# Mutating a minibinder against a Providencia glutaredoxin family protein

An arginine on a target loop sat at the heart of this site, engaged by the binder through both its side chain and its backbone. The target was a glutaredoxin family protein from Providencia, and the design was a 74-residue minibinder.

Target sequence: MTLTPQPPILIYTTPTCPDCKLLKEWLVKEQLSFEERDLTDPQIMAEAKARTGVRVAPITLIGEHIFYGTFSSQKPSIMAILKQATTKN

Starting binder: SSEEEEINDIMQVVRVAADREGIKLSEEKIERIARILYRKYGKDGILEKYFYYPYSPENREFLRDVLRLARKFA

The two are predicted to dock like this:
């Protein structure tokens, strides 16, 4: 439990996606809270497309920001947004 | 969904699959690959069956073509 709120993080993943595993492992290691939604559920799949326009896992939402692609490509962008939120506090 | 929406969705798959394999592709080449894949697979409802994760077993044939084309155009 953190004493300082972070912005909410939502990820859309699948169980067999290697980049999804890397993303989750990194978030856990950094002690960042996140909600996970499973794209193998057809309703979650439709929700993700409607919200983001993206059809590939993993998808990361932080506030109004949408990130997709490999974990290595998402990580620096996610870090930049989270650092901005932390600095404001 | 429109043909251009489906091509854009395939471009997302090509971009991610190439990036994961370390294959550098310009956006022009990604679009060219996606249009080839659309011609081959678009009539079979591929977007409903095959693409949230390019390495899933359900997508084996499609993914093989994605990577073959990505390597060809690299």
């Amino acid at each position: 439990m953190t004493l300082t709120p972070q912005p909410p993080i939502l990820i859309y993943t699948t169980p067999t996606c290697p980049d999804c595993k890397l993303l989750k492992e990194w978030l856990v290691k950094e002690q960042l809270s996140f909600e996970e939604r499973d794209l193998t559920d057809p309703q979650i799949m439709a929700e993700a497309k409607a919200r983001t326009g993206v059809r590939v896992a993993p998808i990361t939402l932080i506030g109004e920001h949408i990130f997709y692609g490999t974990f290595s490509s998402q990580k620096p962008s996610i870090m930049a947004i989270l650092k901005q939120a932390t600095t404001k506090n | 969904s429109s043909e251009e929406e489906e091509i854009n969705d395939i471009m997302q798959v090509v971009r991610v699959a190439a990036d994961r394999e370390g294959i550098k592709l310009s956006e022009e080449k990604i679009e060219r690959i996606a249009r080839i894949l659309y011609r081959k697979y678009g009539k079979d409802g591929i977007l409903e069956k095959y693409f949230y994760y390019p390495y899933s077993p359900e997508n084996r044939e499609f993914l093989r073509d994605v990577l073959r084309l990505a390597r060809k155009f690299a």

All structures and binding outcomes described here came from computation rather than experiment.

That arginine, target R55, was surrounded by binder D9, Q12, L47, F51 and Y52. The binder's first helix also ran across target V56 and Y68 to T70, reaching target P18 and D19. Each candidate was compared with the parent sequence, meaning the best design up to that point.

## F to L at position 51

Changing F to L at position 51 was predicted to be harmful. The phenylalanine, on a binder loop, had rested against target R55, whereas leucine only grazed R55 and V56. A flat ring probably suited this spot better than a branched chain.

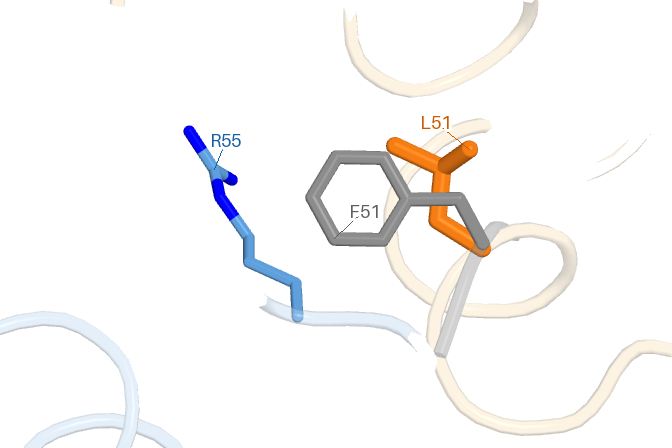
F to L at position 51, with the old side chain in gray, the new one in orange and target R55 in blue. Here and below, any dashes link polar atoms that lie close in one sampled model; a bond that most other predictions lack is treated as absent in the text.

## E to Y at position 48

The candidate with E to Y at position 48 ranked lower. From the binder's third helix, either side chain made only glancing contact with target R55. Losing a negative charge near that arginine may have been the cost.

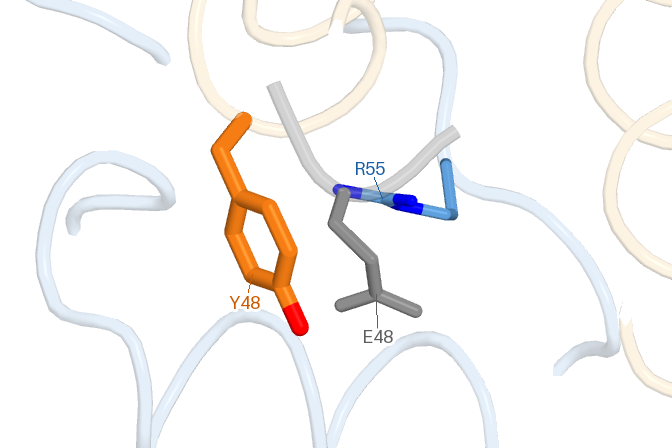
E to Y at position 48, beside target R55.

## F to K at position 51

F to K at position 51 scored far below the parent sequence. Phenylalanine had leaned on target R55, but the lysine candidate could not be placed reliably. Plausibly, removing the ring and putting a positive charge beside an arginine both hurt.

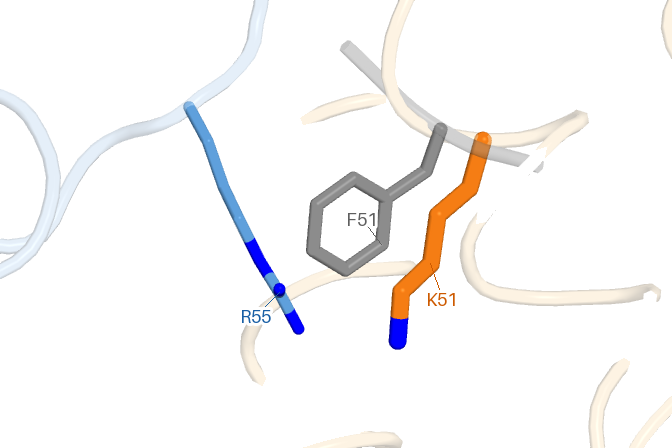
F to K at position 51, with target R55.

## R to Q at position 20

A much poorer predicted binder came from R to Q at position 20. This first-helix arginine had packed against target P18 and formed a salt bridge with target D19. The new binding arrangement was uncertain, but a neutral glutamine could not have supplied that charge pair.

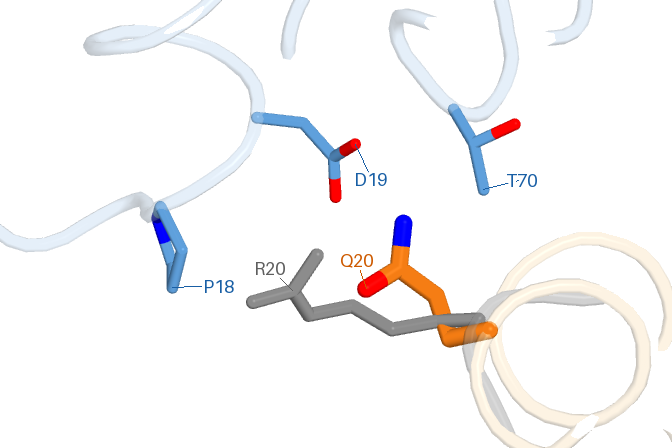
R to Q at position 20, laid onto the parent sequence's pose, with target P18, D19 and T70.

## D to Q at position 9

With D to Q at position 9, the design ranked lower. Glutamine, on the first helix, still lay against target R55, but the aspartate's salt bridge to target K49 was gone. The charge seemed to add something that packing alone could not.

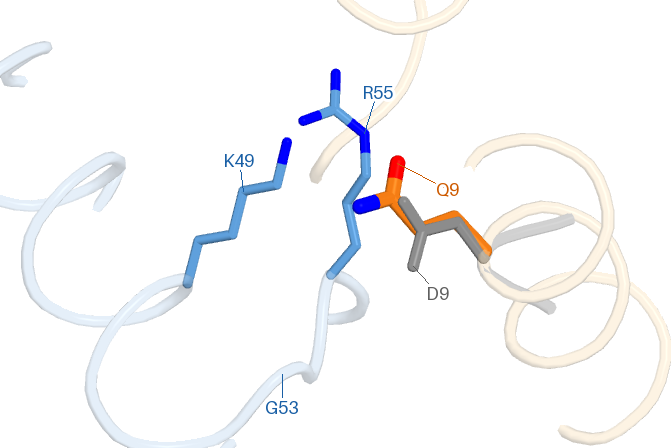
D to Q at position 9, near target K49, G53 and R55.

## D to M at position 19

Mutating D to M at position 19 was predicted to be harmful. The binder's aspartate had both touched and hydrogen-bonded to target T70, while methionine lay across target G69 and T70 without that bond. Hydrophobic contact apparently did not repay the loss of a polar partner for the threonine.

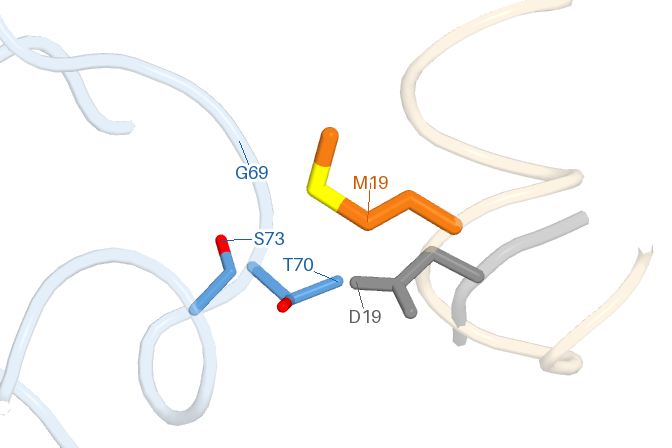
D to M at position 19, with target G69, T70 and S73.

## L to Y at position 47

L to Y at position 47 scored below the parent sequence. This third-helix position kept its backbone hydrogen bond to target R55, and tyrosine added packing and further hydrogen bonding there. Binder Y53 also gained a hydrogen bond to target D19, as did binder S56 to target T16, while binder R20 came off target P18. With so much gained, the contacts did not readily explain the result.

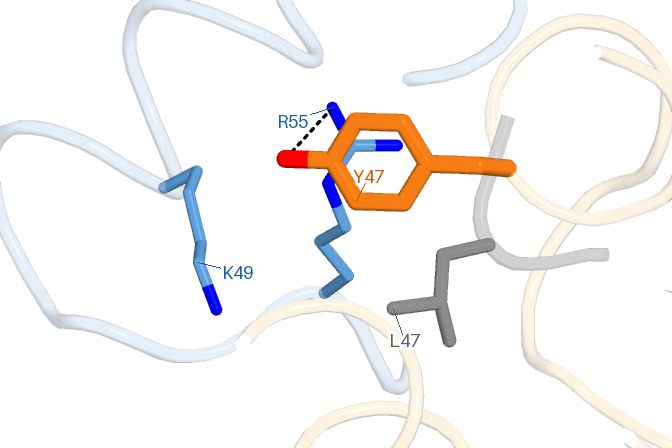
L to Y at position 47, beside target K49 and R55.

## V to I at position 16

The candidate carrying V to I at position 16 ranked far lower. Valine had nestled from the first helix against target V56, Y68 and G69, and with isoleucine no dependable arrangement emerged. The fit may have been too close to admit one more carbon.

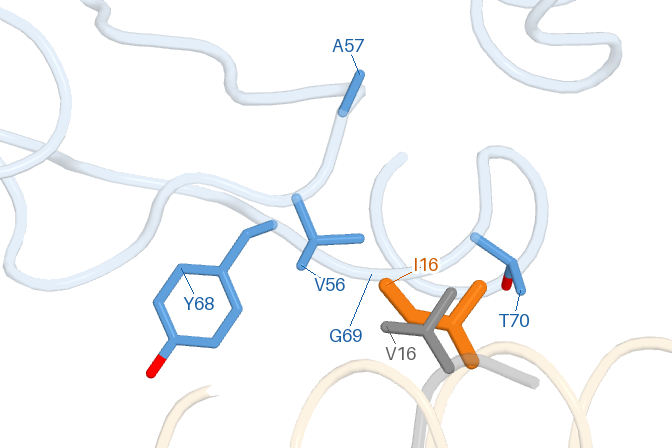
V to I at position 16, among target V56, A57, Y68, G69 and T70.

## F to Y at position 51

F to Y at position 51 was predicted to be harmless, ranking about level, and was not kept. The ring's packing shifted from target R55 to M45, while binder D19 and R20 lost their packing on target T70 and P18, respectively. Set beside leucine and lysine, this suggested that having an aromatic ring mattered more than its exact partner.

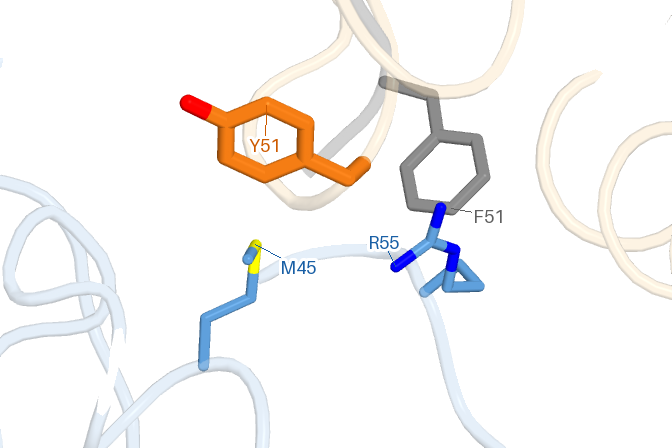
F to Y at position 51, with target M45 and R55.

## E to D at position 48

E to D at position 48 scored about the same as the parent sequence, which stayed in place. Like glutamate, aspartate brushed target R55, and it also skimmed target M45. Given the poorer result with tyrosine, charge seemed more important here than length.

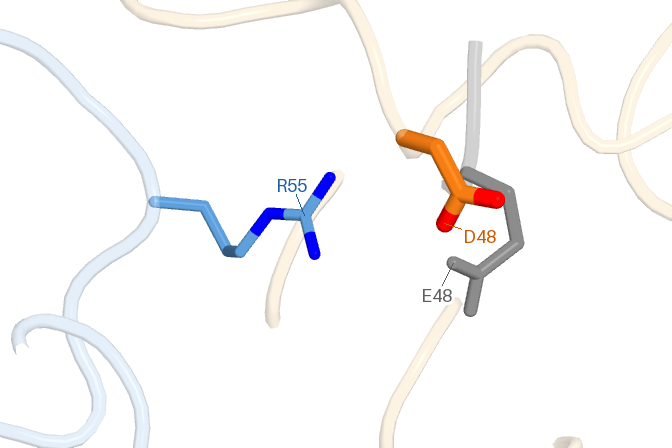
E to D at position 48, near target R55.

## R to K at position 15

Swapping R to K at position 15 gave a poorer predicted binder. Arginine had hydrogen-bonded from the first helix to target Y68, which lysine hardly reached. The longer side chain and its broad guanidinium group were probably needed to span the gap.

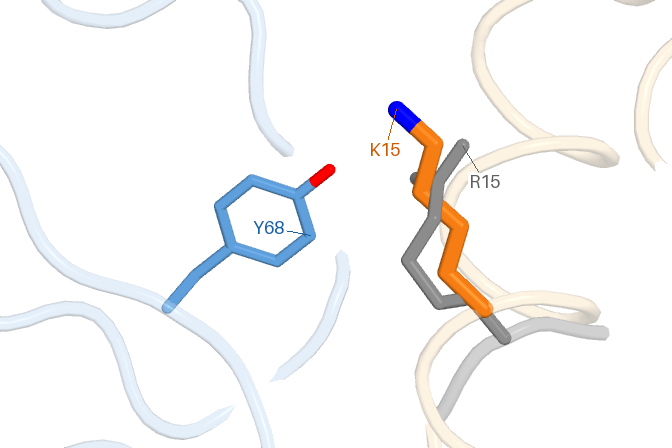
R to K at position 15, beside target Y68.

## R to K at position 20

R to K at position 20 ranked lower. Lysine kept the salt bridge to target D19 but rested on target T70 instead of P18. Elsewhere, binder Y52 picked up target T14 and T40, and binder Y53 hydrogen-bonded to target D19. The drop was milder than with glutamine, suggesting that charge did part of the job and arginine's shape did the rest.

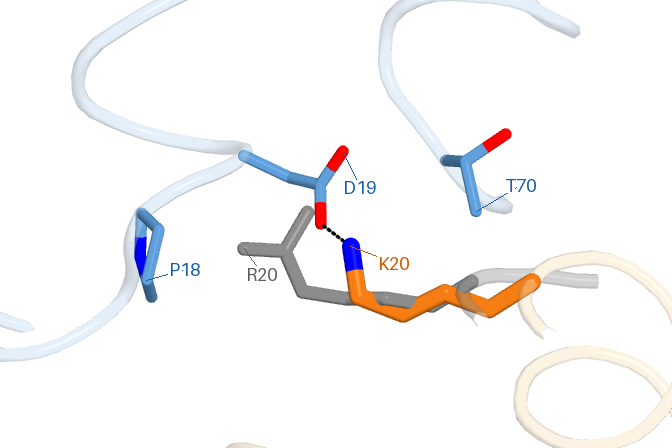
R to K at position 20, with target P18, D19 and T70.

## Y to Q at position 53

Y to Q at position 53 scored far above the parent sequence and was carried forward. On the binder loop, tyrosine had only grazed target T14, and glutamine made similarly faint contact with target T14, T40 and M45. Those touches did not explain so large a gain. Perhaps a slimmer, flexible side chain let the loop settle more comfortably.

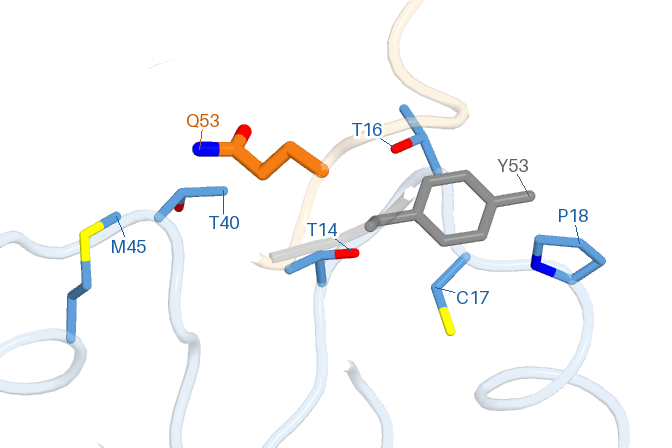
Y to Q at position 53, with target T14, T16, C17, P18, T40 and M45.

## Q to H at position 53

Against the new parent sequence, Q to H at position 53 was predicted to be harmful. Histidine replaced glutamine's light touches with real packing on target T14, L39 and T40, and binder Y55 settled on target T16. Both rings had now fared worse than glutamine, so rigid bulk may have been unwelcome here even when it added contact.

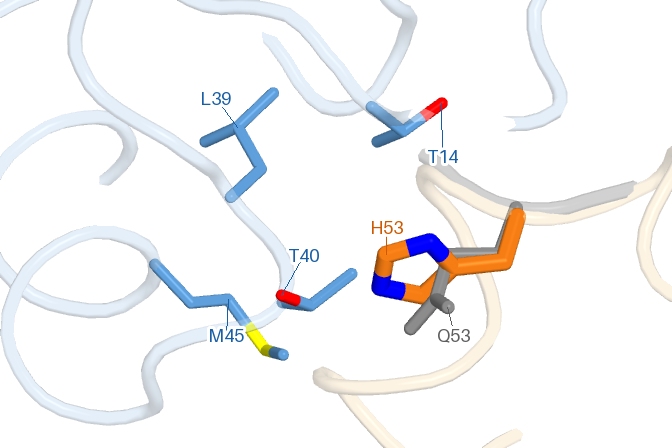
Q to H at position 53, near target T14, L39, T40 and M45.

## E to D at position 6

E to D at position 6 ranked higher, and D6 joined Q53 in the parent sequence. Neither acid at this first-helix position made lasting contact with the target, although binder Y55 gained packing on target T16. That contact had also appeared in the poorer histidine candidate, so the cause remained unclear and was presumably indirect.

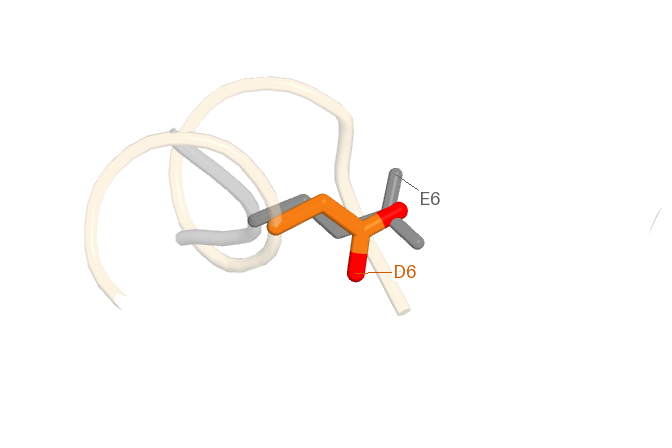
E to D at position 6, with no target residue close enough to be drawn.

## Y to F at position 52

Y to F at position 52 produced a far poorer predicted binder and was dropped. The loop tyrosine had packed against target L39, M45, V54, R55 and V56, hydrogen-bonded to the V54 backbone and paired its own backbone with that of R55. Phenylalanine retained only L39 and M45, while binder Q53 gained packing on target T40. The hydroxyl likely held the whole residue in register with the target loop.

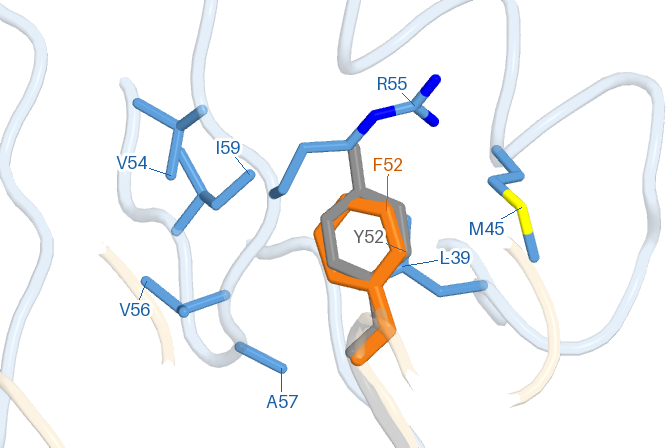
Y to F at position 52, among target L39, M45, V54, R55, V56, A57 and I59.

## The final design and what the target wanted

The best design combined Y to Q at position 53 with E to D at position 6. It ranked far above the start, and its interface was predicted with confidence.

Final binder: SSEEEDINDIMQVVRVAADREGIKLSEEKIERIARILYRKYGKDGILEKYFYQPYSPENREFLRDVLRLARKFA

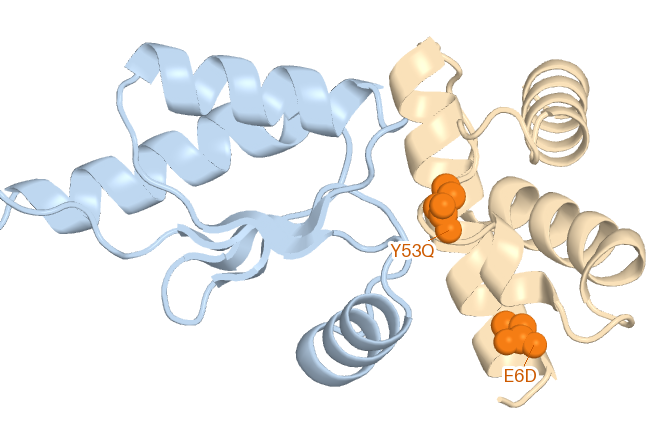
The final complex, with the target in pale blue, the binder in pale orange and the side chains that differ from the start as orange spheres.

The predictions favored a binder that gripped the target's R55 loop with a tyrosine at position 52 and an aromatic ring at 51. On the first helix, they preferred a compact valine at 16 against target V56 and G69. Binder Q12 bonded to the backbone of target G53 and R55, V13 covered target V56, and binder Y55 and S56 met target T16, though none of these was varied.

The predictions also favored matched charges. Acids at binder positions 9 and 48, along with the untested E5, faced target K49 and R55, while arginine at 20 paired with target D19. Aspartate was preferred at binder position 19 for target T70, and arginine at 15, although its bond to target Y68 was not among the final contacts. Glutamine at 53 and aspartate at 6 were predicted to be helpful despite little or no direct contact.

The changes to avoid, by these predictions, were removing the hydroxyl at 52, losing the ring at 51, neutralizing the charge pairs, trading either arginine for lysine, and adding bulk at 16, 47 or 53.